Designing a minibinder against a Brachyspira protein

A site built from loops poses an awkward chemical problem when aromatic and aliphatic side chains lie among charged and polar ones: a binder has to cover the greasy surface without burying polar groups that lack a partner. The target here is Hvp 13 VSH 1 associated protein 2 from Brachyspira, possibly just one domain of it, and the binder is a helical protein of 83 residues. All structures and binding outcomes are computer predictions, not measurements.

Target sequence: MIIKSGIGNDEDKLPKRGFPVSIKNKDGKGVYALYEEGFTFVGVALEDAYSYVDFGLKSNCISVCYTGNVNCVAAESLAAGDIVVPSVDGFKKSLDGNGVGIVIRGGNANSHIEVLLKTI

Starting binder: SKFRRMLKRMARRLVSFVKDPFDRAEIYEMVNQFIEHLESKGYSDSEARDLSRRFGKMLIRRFLSPEDYEEGEEFVEYLLRNL

Structure prediction before any mutation:
């Protein structure tokens, strides 16, 4: 079961539902961010984080799936059995056999697929 | 302030559309923070009204089912007219 976290977000890189998430260190505290190269992948966002800066509020805290079966966004066409890595546009096929999960139900680019995320 | 009182009425009404206790709590928390934001800044009356309208619409779209959007927005406009 995925529990809504009290961890805040990087307000400049708000996570999006179904996309890979990085965890970053911001002033000594961990924050979730939309995945970027060079930051540590932690899981898949289960909901959107919205900006409320116009109202003087921090973005909403979100739930993140760290492991197990999750629906997420494909960055390219993927098939069941493909080993995947995160990218800024969703999950893509691993070229070297190392990855963060395995596709259970594939799909076309920009569609939702089902991935089994492995424990780090 | 008149905005604090209006926004508390808005929160109670909008929460009445929402069943999830976590969502209900989040609405109250966001409204309290927004009230503090308005009271800590030097907004003109027209700026505070505009921000309050946009804030209310955001809460509606975030937390209410689409079938309730119109009723929620009508209540926000009612509150602003009677402010």
């Amino acid at each position: 079961m995925i529990i809504k976290s009290g961890i805040g977000n990087d307000e400049d890189k708000l996570p999006k539902r179904g996309f890979p998430v990085s965890i970053k260190n911001k002033d000594g505290k961990g924050v979730y961010a939309l995945y970027e190269e060079g930051f540590t992948f932690v899981g898949v966002a289960l909901e959107d984080a919205y900006s409320y800066v116009d109202f003087g509020l921090k973005s909403n805290c979100i739930s993140v799936c760290y492991t197990g079966n999750v629906n997420c966004v494909a960055a390219e066409s993927l098939a069941a059995g493909d080993i995947v890595v995160p990218s800024v546009d969703g999950f893509k096929k691993s070229l070297d056999g190392n990855g963060v999960g395995i596709v259970i139900r594939g799909g076309n680019a920009n569609s939702h697929i089902e991935v089994l995320l492995k424990t780090i | 302030s008149k905005f604090r009182r209006m926004l508390k009425r808005m929160a109670r009404r909008l929460v009445s559309f929402v069943k999830d206790p976590f969502d209900r709590a989040e609405i109250y928390e966001m409204v309290n923070q927004f009230i503090e934001h308005l009271e800590s800044k030097g907004y003109s009356d027209s700026e505070a009204r505009d921000l309050s309208r946009r804030f209310g619409k955001m809460l509606i779209r975030r937390f209410l089912s689409p079938e309730d959007y119109e009723e929620g927005e009508e209540f926000v406009e009612y509150l602003l007219r009677n402010l």

At the outset, binder Met30 and Met58 rest against target Tyr52, while binder Phe34, His37, Arg54, Phe55 and Met58 gather around target Phe55. Binder Arg62 hydrogen-bonds to target Tyr52 and lies near the like-charged target Lys4. Each mutant is made from, and compared with, the current lead, initially this starting binder.

Q: Is the mutant with Gln33Met and Phe34Val predicted to be the better binder?

A: No, it is predicted to be far worse, with no reliable placement on the target. In helix 2, Gln33 only grazes target Leu57, whereas Phe34 lies against target Phe55. Losing that aromatic pairing may be the cause, but neither substitution is tested alone.

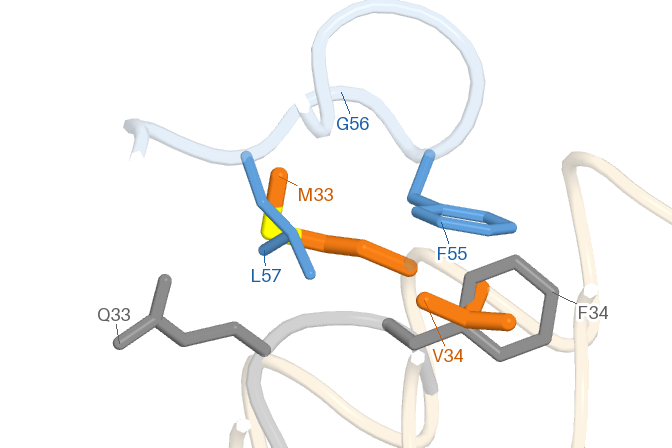
Gln33Met and Phe34Val near target Phe55, Gly56 and Leu57, with old side chains gray, new ones orange and target residues blue. In every panel, a dashed line is a polar contact in that particular model; the text follows the consensus of the predictions, so the two can differ.

Q: Compared with the current lead, does Leu51Pro improve predicted binding?

A: No, the two are on a par. Leu51, in helix 3, brushes target Asp54 and Phe55, and proline brushes only the latter. There seems to be little contact to lose, and leucine stays.

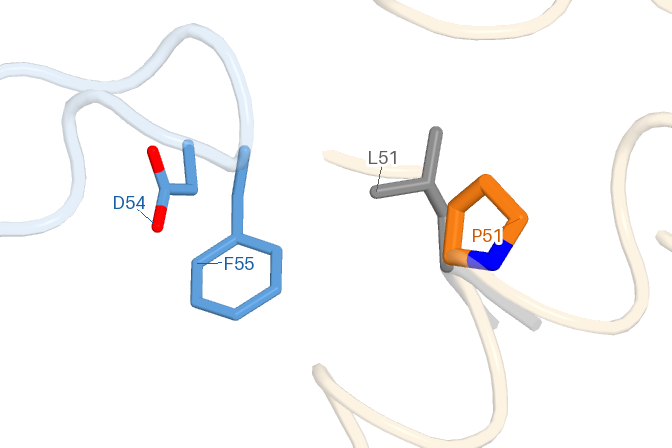
Leu51Pro beside target Asp54 and Phe55.

Q: Does Glu26His help modelled binding, or is it a liability?

A: It is a liability, and the mutant finds no dependable pose. Glu26, in helix 2, only skims target Lys4 and Asn60, but its negative charge may suit the nearby lysine as histidine cannot.

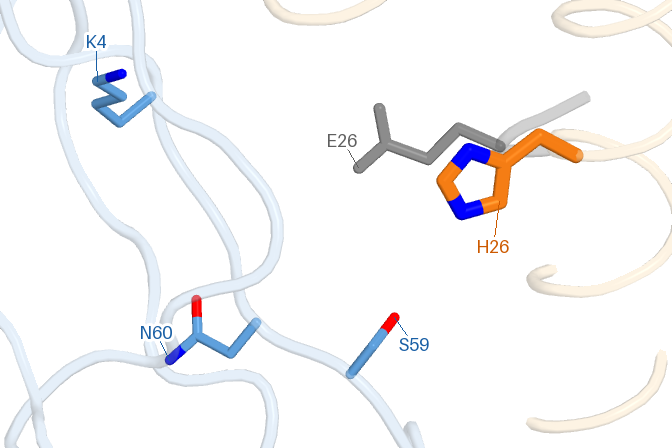
Glu26His with target Lys4, Ser59 and Asn60.

Q: Is Met30Val expected to make a better binder?

A: Yes, it is predicted better and becomes the current lead. Both side chains sit against target Tyr52, but the compact valine may let helix 2 settle more snugly. Binder Glu26 gains a hydrogen bond to that tyrosine, and binder His37 trades its packing on target Phe55 for a hydrogen bond to that residue's backbone and contact with target Leu57. Binder Phe55 and Arg62 lose touch with target Leu57 and Asn60, respectively.

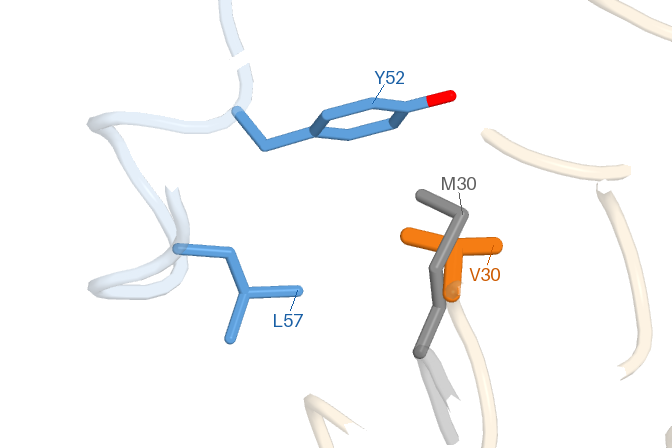
Met30Val beside target Tyr52 and Leu57.

Q: Has computed binding improved with Glu29Asp?

A: No, it is level with the current lead, which stays. Neither acid at this helix 2 position holds a lasting contact with the target, so length probably matters little. Binder Met58 picks up target Tyr50 without evident benefit.

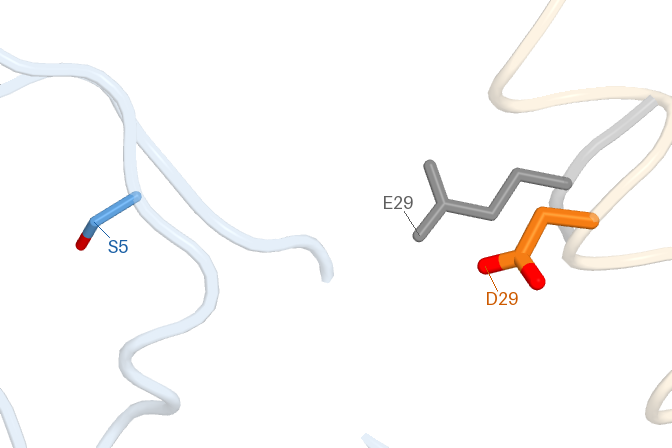
Glu29Asp near target Ser5.

Q: Is Arg54Met a gain or a liability for predicted binding?

A: Neither; it is neutral and is not kept. Both residues lean on target Phe55 from helix 3, suggesting that the hydrocarbon stretch matters more than the charge. New contacts from binder Glu26 to target Asn60 and binder Met58 to target Tyr50 bring no net gain.

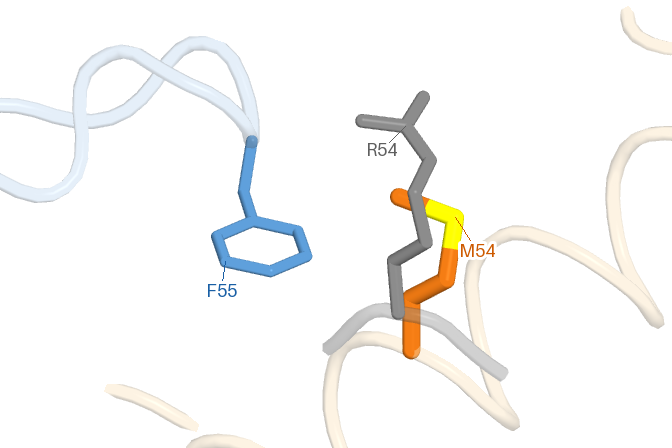
Arg54Met against target Phe55.

Q: Is the Leu51Ile mutant predicted to bind better?

A: No, it is predicted comparable, and the current lead stands. Isoleucine makes fuller contact with target Phe55 than leucine does, and binder His37 returns to that ring. Extra packing here apparently adds little.

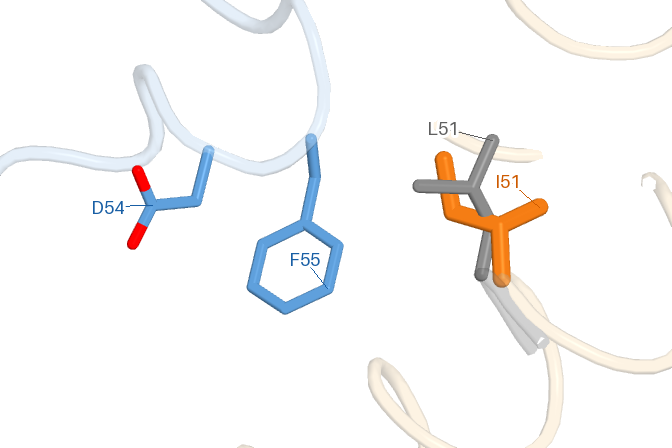
Leu51Ile beside target Asp54 and Phe55.

Q: Against the current lead, does Phe63Gln improve modelled binding?

A: No, it declines. Phe63, in helix 3, just reaches target Tyr52, while glutamine makes no steady contact. Binder His37 regains target Phe55, but binder Glu26 loses its hydrogen bond to target Tyr52. The ring may support neighbouring residues more than its light contact implies.

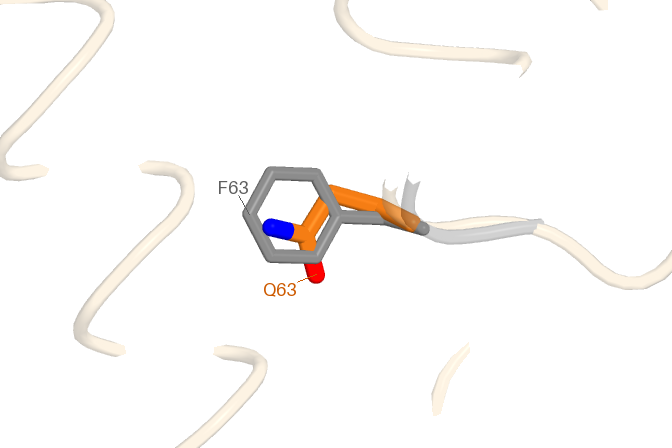
Phe63Gln, with the old binder laid onto the new pose and no target residue close enough to draw.

Q: With Val30 now in place, does Leu51Pro help or hinder predicted binding?

A: It helps, and this mutant becomes the current lead. Proline gives up leucine's faint contacts, and binder His37 and Arg54 lose their links to target Phe55. In exchange, binder Phe22 meets target Glu47, binder Glu26 meets target Asn60, and binder Glu29 hydrogen-bonds to the backbone of target Cys61. Proline may alter helix 3 and so reseat the binder. Since the same substitution is neutral in the starting binder, its value seems to depend on context.

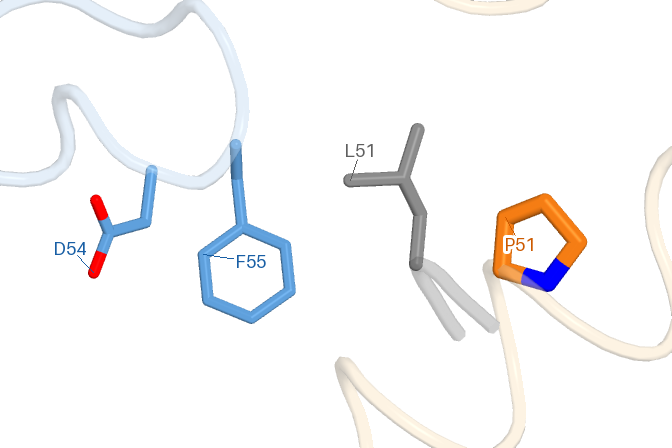
Leu51Pro with target Asp54 and Phe55.

Q: Is Val30Ala predicted to give the better binder?

A: No, it is predicted far worse, and no trustworthy pose emerges. Alanine's lone methyl group is probably too small to fill valine's place against target Tyr52.

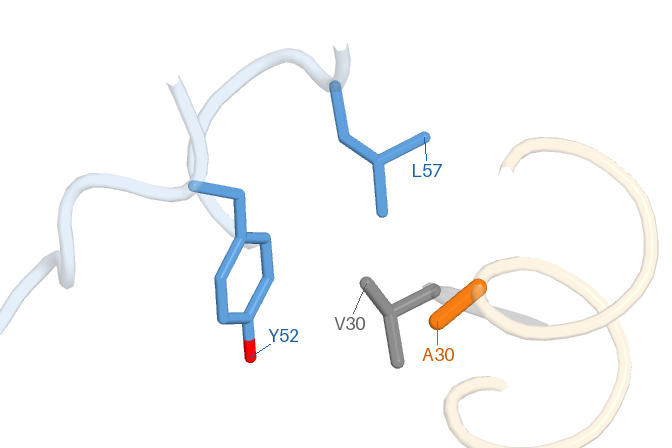
Val30Ala near target Tyr52 and Leu57.

Q: Does computed binding improve with Phe22Tyr and Phe63Tyr together?

A: No, it falls steeply, and the complex cannot be modelled with confidence. In the current lead, Phe22 in helix 2 lies on target Glu47 and Ser63, and Phe63 grazes target Tyr52. Either added hydroxyl might be crowded or buried unpaired, and the blame cannot be divided.

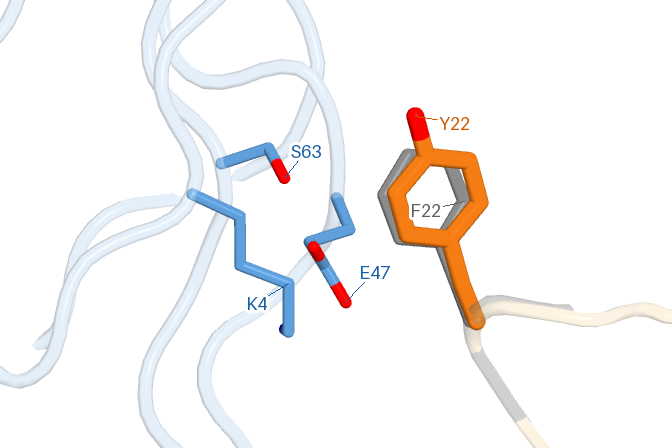
Phe22Tyr near target Lys4, Glu47 and Ser63, with the mutant laid onto the earlier design's pose.

Q: Are Asp50Ser and Arg62Tyr together an asset or a liability for predicted binding?

A: They are an asset, and both pass into the current lead. Position 50, in helix 3, has no stable target contact before or after. Arg62 touches target Tyr50 and hydrogen-bonds to target Tyr52, whereas tyrosine nestles against both rings and hydrogen-bonds to the backbone of target Ser51. Binder Asp20 gains a salt bridge to target Arg17, and binder Asp23 and Glu26 engage target Tyr50, while contacts with target Leu57, Lys58 and Cys61 are lost. The new aromatic cluster is a plausible explanation, though neither substitution is isolated.

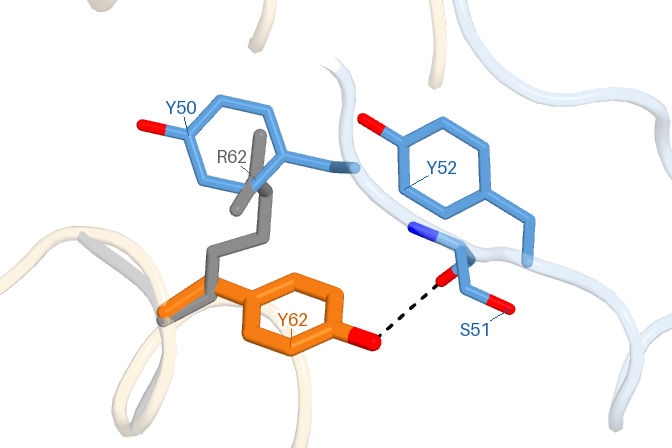
Arg62Tyr with target Tyr50, Ser51 and Tyr52, the old binder laid onto the new pose.

Q: Is the Asp23Glu mutant expected to bind better?

A: No, it is predicted worse. The hydrogen bond from helix 2 to target Tyr50 survives, but binder Phe22 comes off target Glu47 and binder Glu26 off target Tyr50. The longer acid may push this part of the helix away.

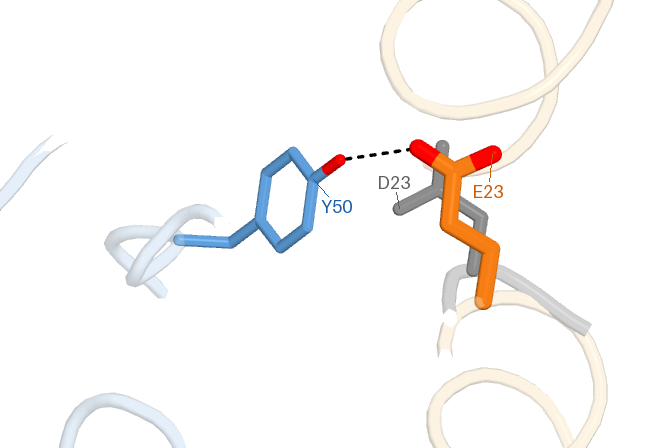
Asp23Glu beside target Tyr50.

Q: Relative to the current lead, has Val30Gln improved modelled binding?

A: No, it drops sharply, leaving no credible pose. A longer, polar side chain seems ill suited to valine's close hydrophobic contact with target Tyr52.

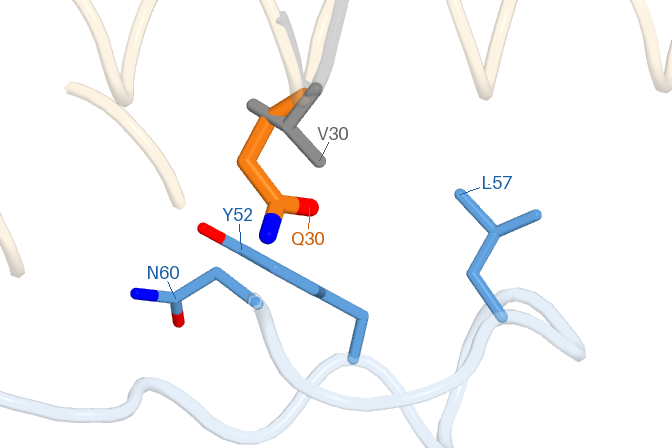
Val30Gln near target Tyr52, Leu57 and Asn60, with the mutant laid onto the earlier design's pose.

Q: Do Asp20Ser and Val30Thr together help predicted binding, or harm it?

A: They harm it badly, and the binder's placement becomes uncertain. Serine lacks the charge that pairs Asp20, in a binder loop, with target Arg17. Threonine keeps valine's shape but brings a hydroxyl to the contact with target Tyr52. Either could be responsible.

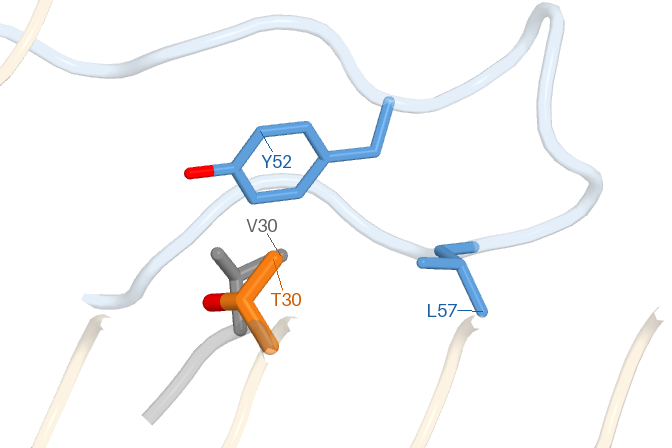
Val30Thr beside target Tyr52 and Leu57.

Q: Is Glu26Gln predicted to make the better binder?

A: No, it is predicted far worse. Glutamate lies against target Tyr50 and Asn60 and hydrogen-bonds to target Tyr52. Glutamine keeps only Asn60, now with a hydrogen bond, and binder Asp23 loses its bond to target Tyr50. Together with the histidine result, this suggests that the carboxylate itself matters.

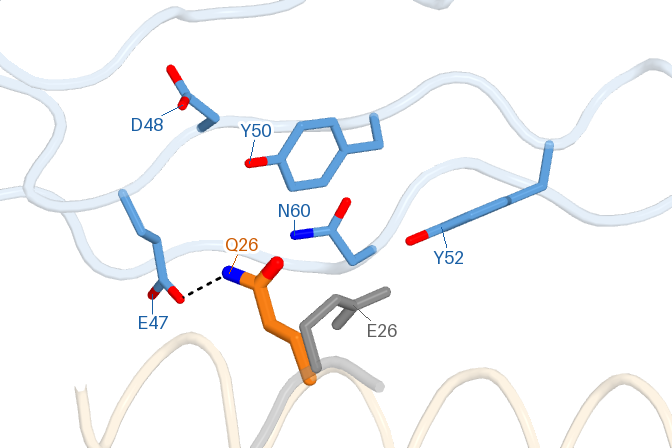
Glu26Gln among target Glu47, Asp48, Tyr50, Tyr52 and Asn60.

Q: Does computed binding improve with Val30Met and Tyr62Arg?

A: No, it declines greatly. With both original residues restored, the binder shifts. Met30 touches target Leu57 as well as Tyr52, while Arg62 hydrogen-bonds to target Tyr52 but lacks tyrosine's packing on it and bond to target Ser51. Contacts grow around target Phe55, Gly56 and Leu57, but binder Asp20, Phe22 and Asp23 lose their partners, which appears to be a poor exchange.

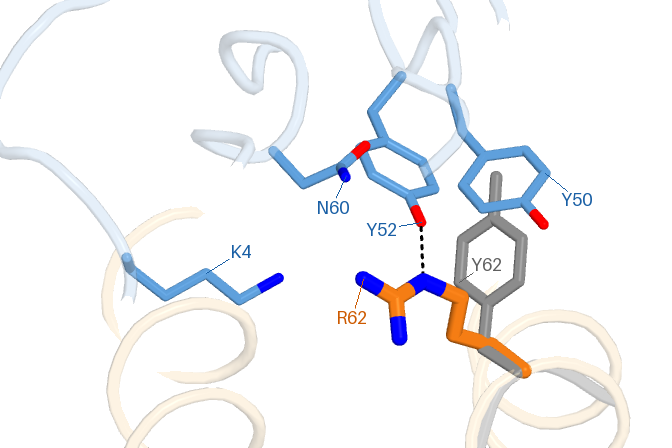
Tyr62Arg with target Lys4, Tyr50, Tyr52 and Asn60, the old binder laid onto the new pose.

The best design overall carries Met30Val, Asp50Ser, Leu51Pro and Arg62Tyr. Its interface is modelled with confidence, and it is predicted to bind far better than the starting binder.

Final binder: SKFRRMLKRMARRLVSFVKDPFDRAEIYEVVNQFIEHLESKGYSDSEARSPSRRFGKMLIRYFLSPEDYEEGEEFVEYLLRNL

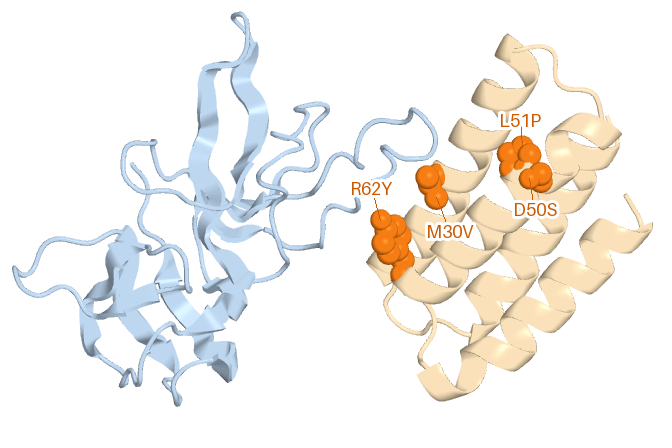
The final complex, with the target pale blue, the binder pale orange and side chains that differ from the start as orange spheres.

The predictions favor a binder built around target Tyr50 and Tyr52. That means a compact hydrophobic valine at binder position 30, glutamate at 26, the short aspartate at 23 and phenylalanine at 63. Tyrosine at 62 and an Asp20 facing target Arg17 belong to the favored arrangement, although the evidence for each comes from paired substitutions. Binder Phe22 rests on target Glu47, and binder Phe34, Arg54, Phe55 and Met58 cover target Phe55. Positions 29 and 54 tolerate the replacements tried, and proline at 51 helps in the Val30 background.

The predictions argue against a smaller, longer or polar residue at binder position 30, removing the charge at 26, lengthening the acid at 23, and glutamine at 63. They also give no reward for extra packing on target Phe55, especially when it comes with lost contacts around target Tyr50 and Arg17.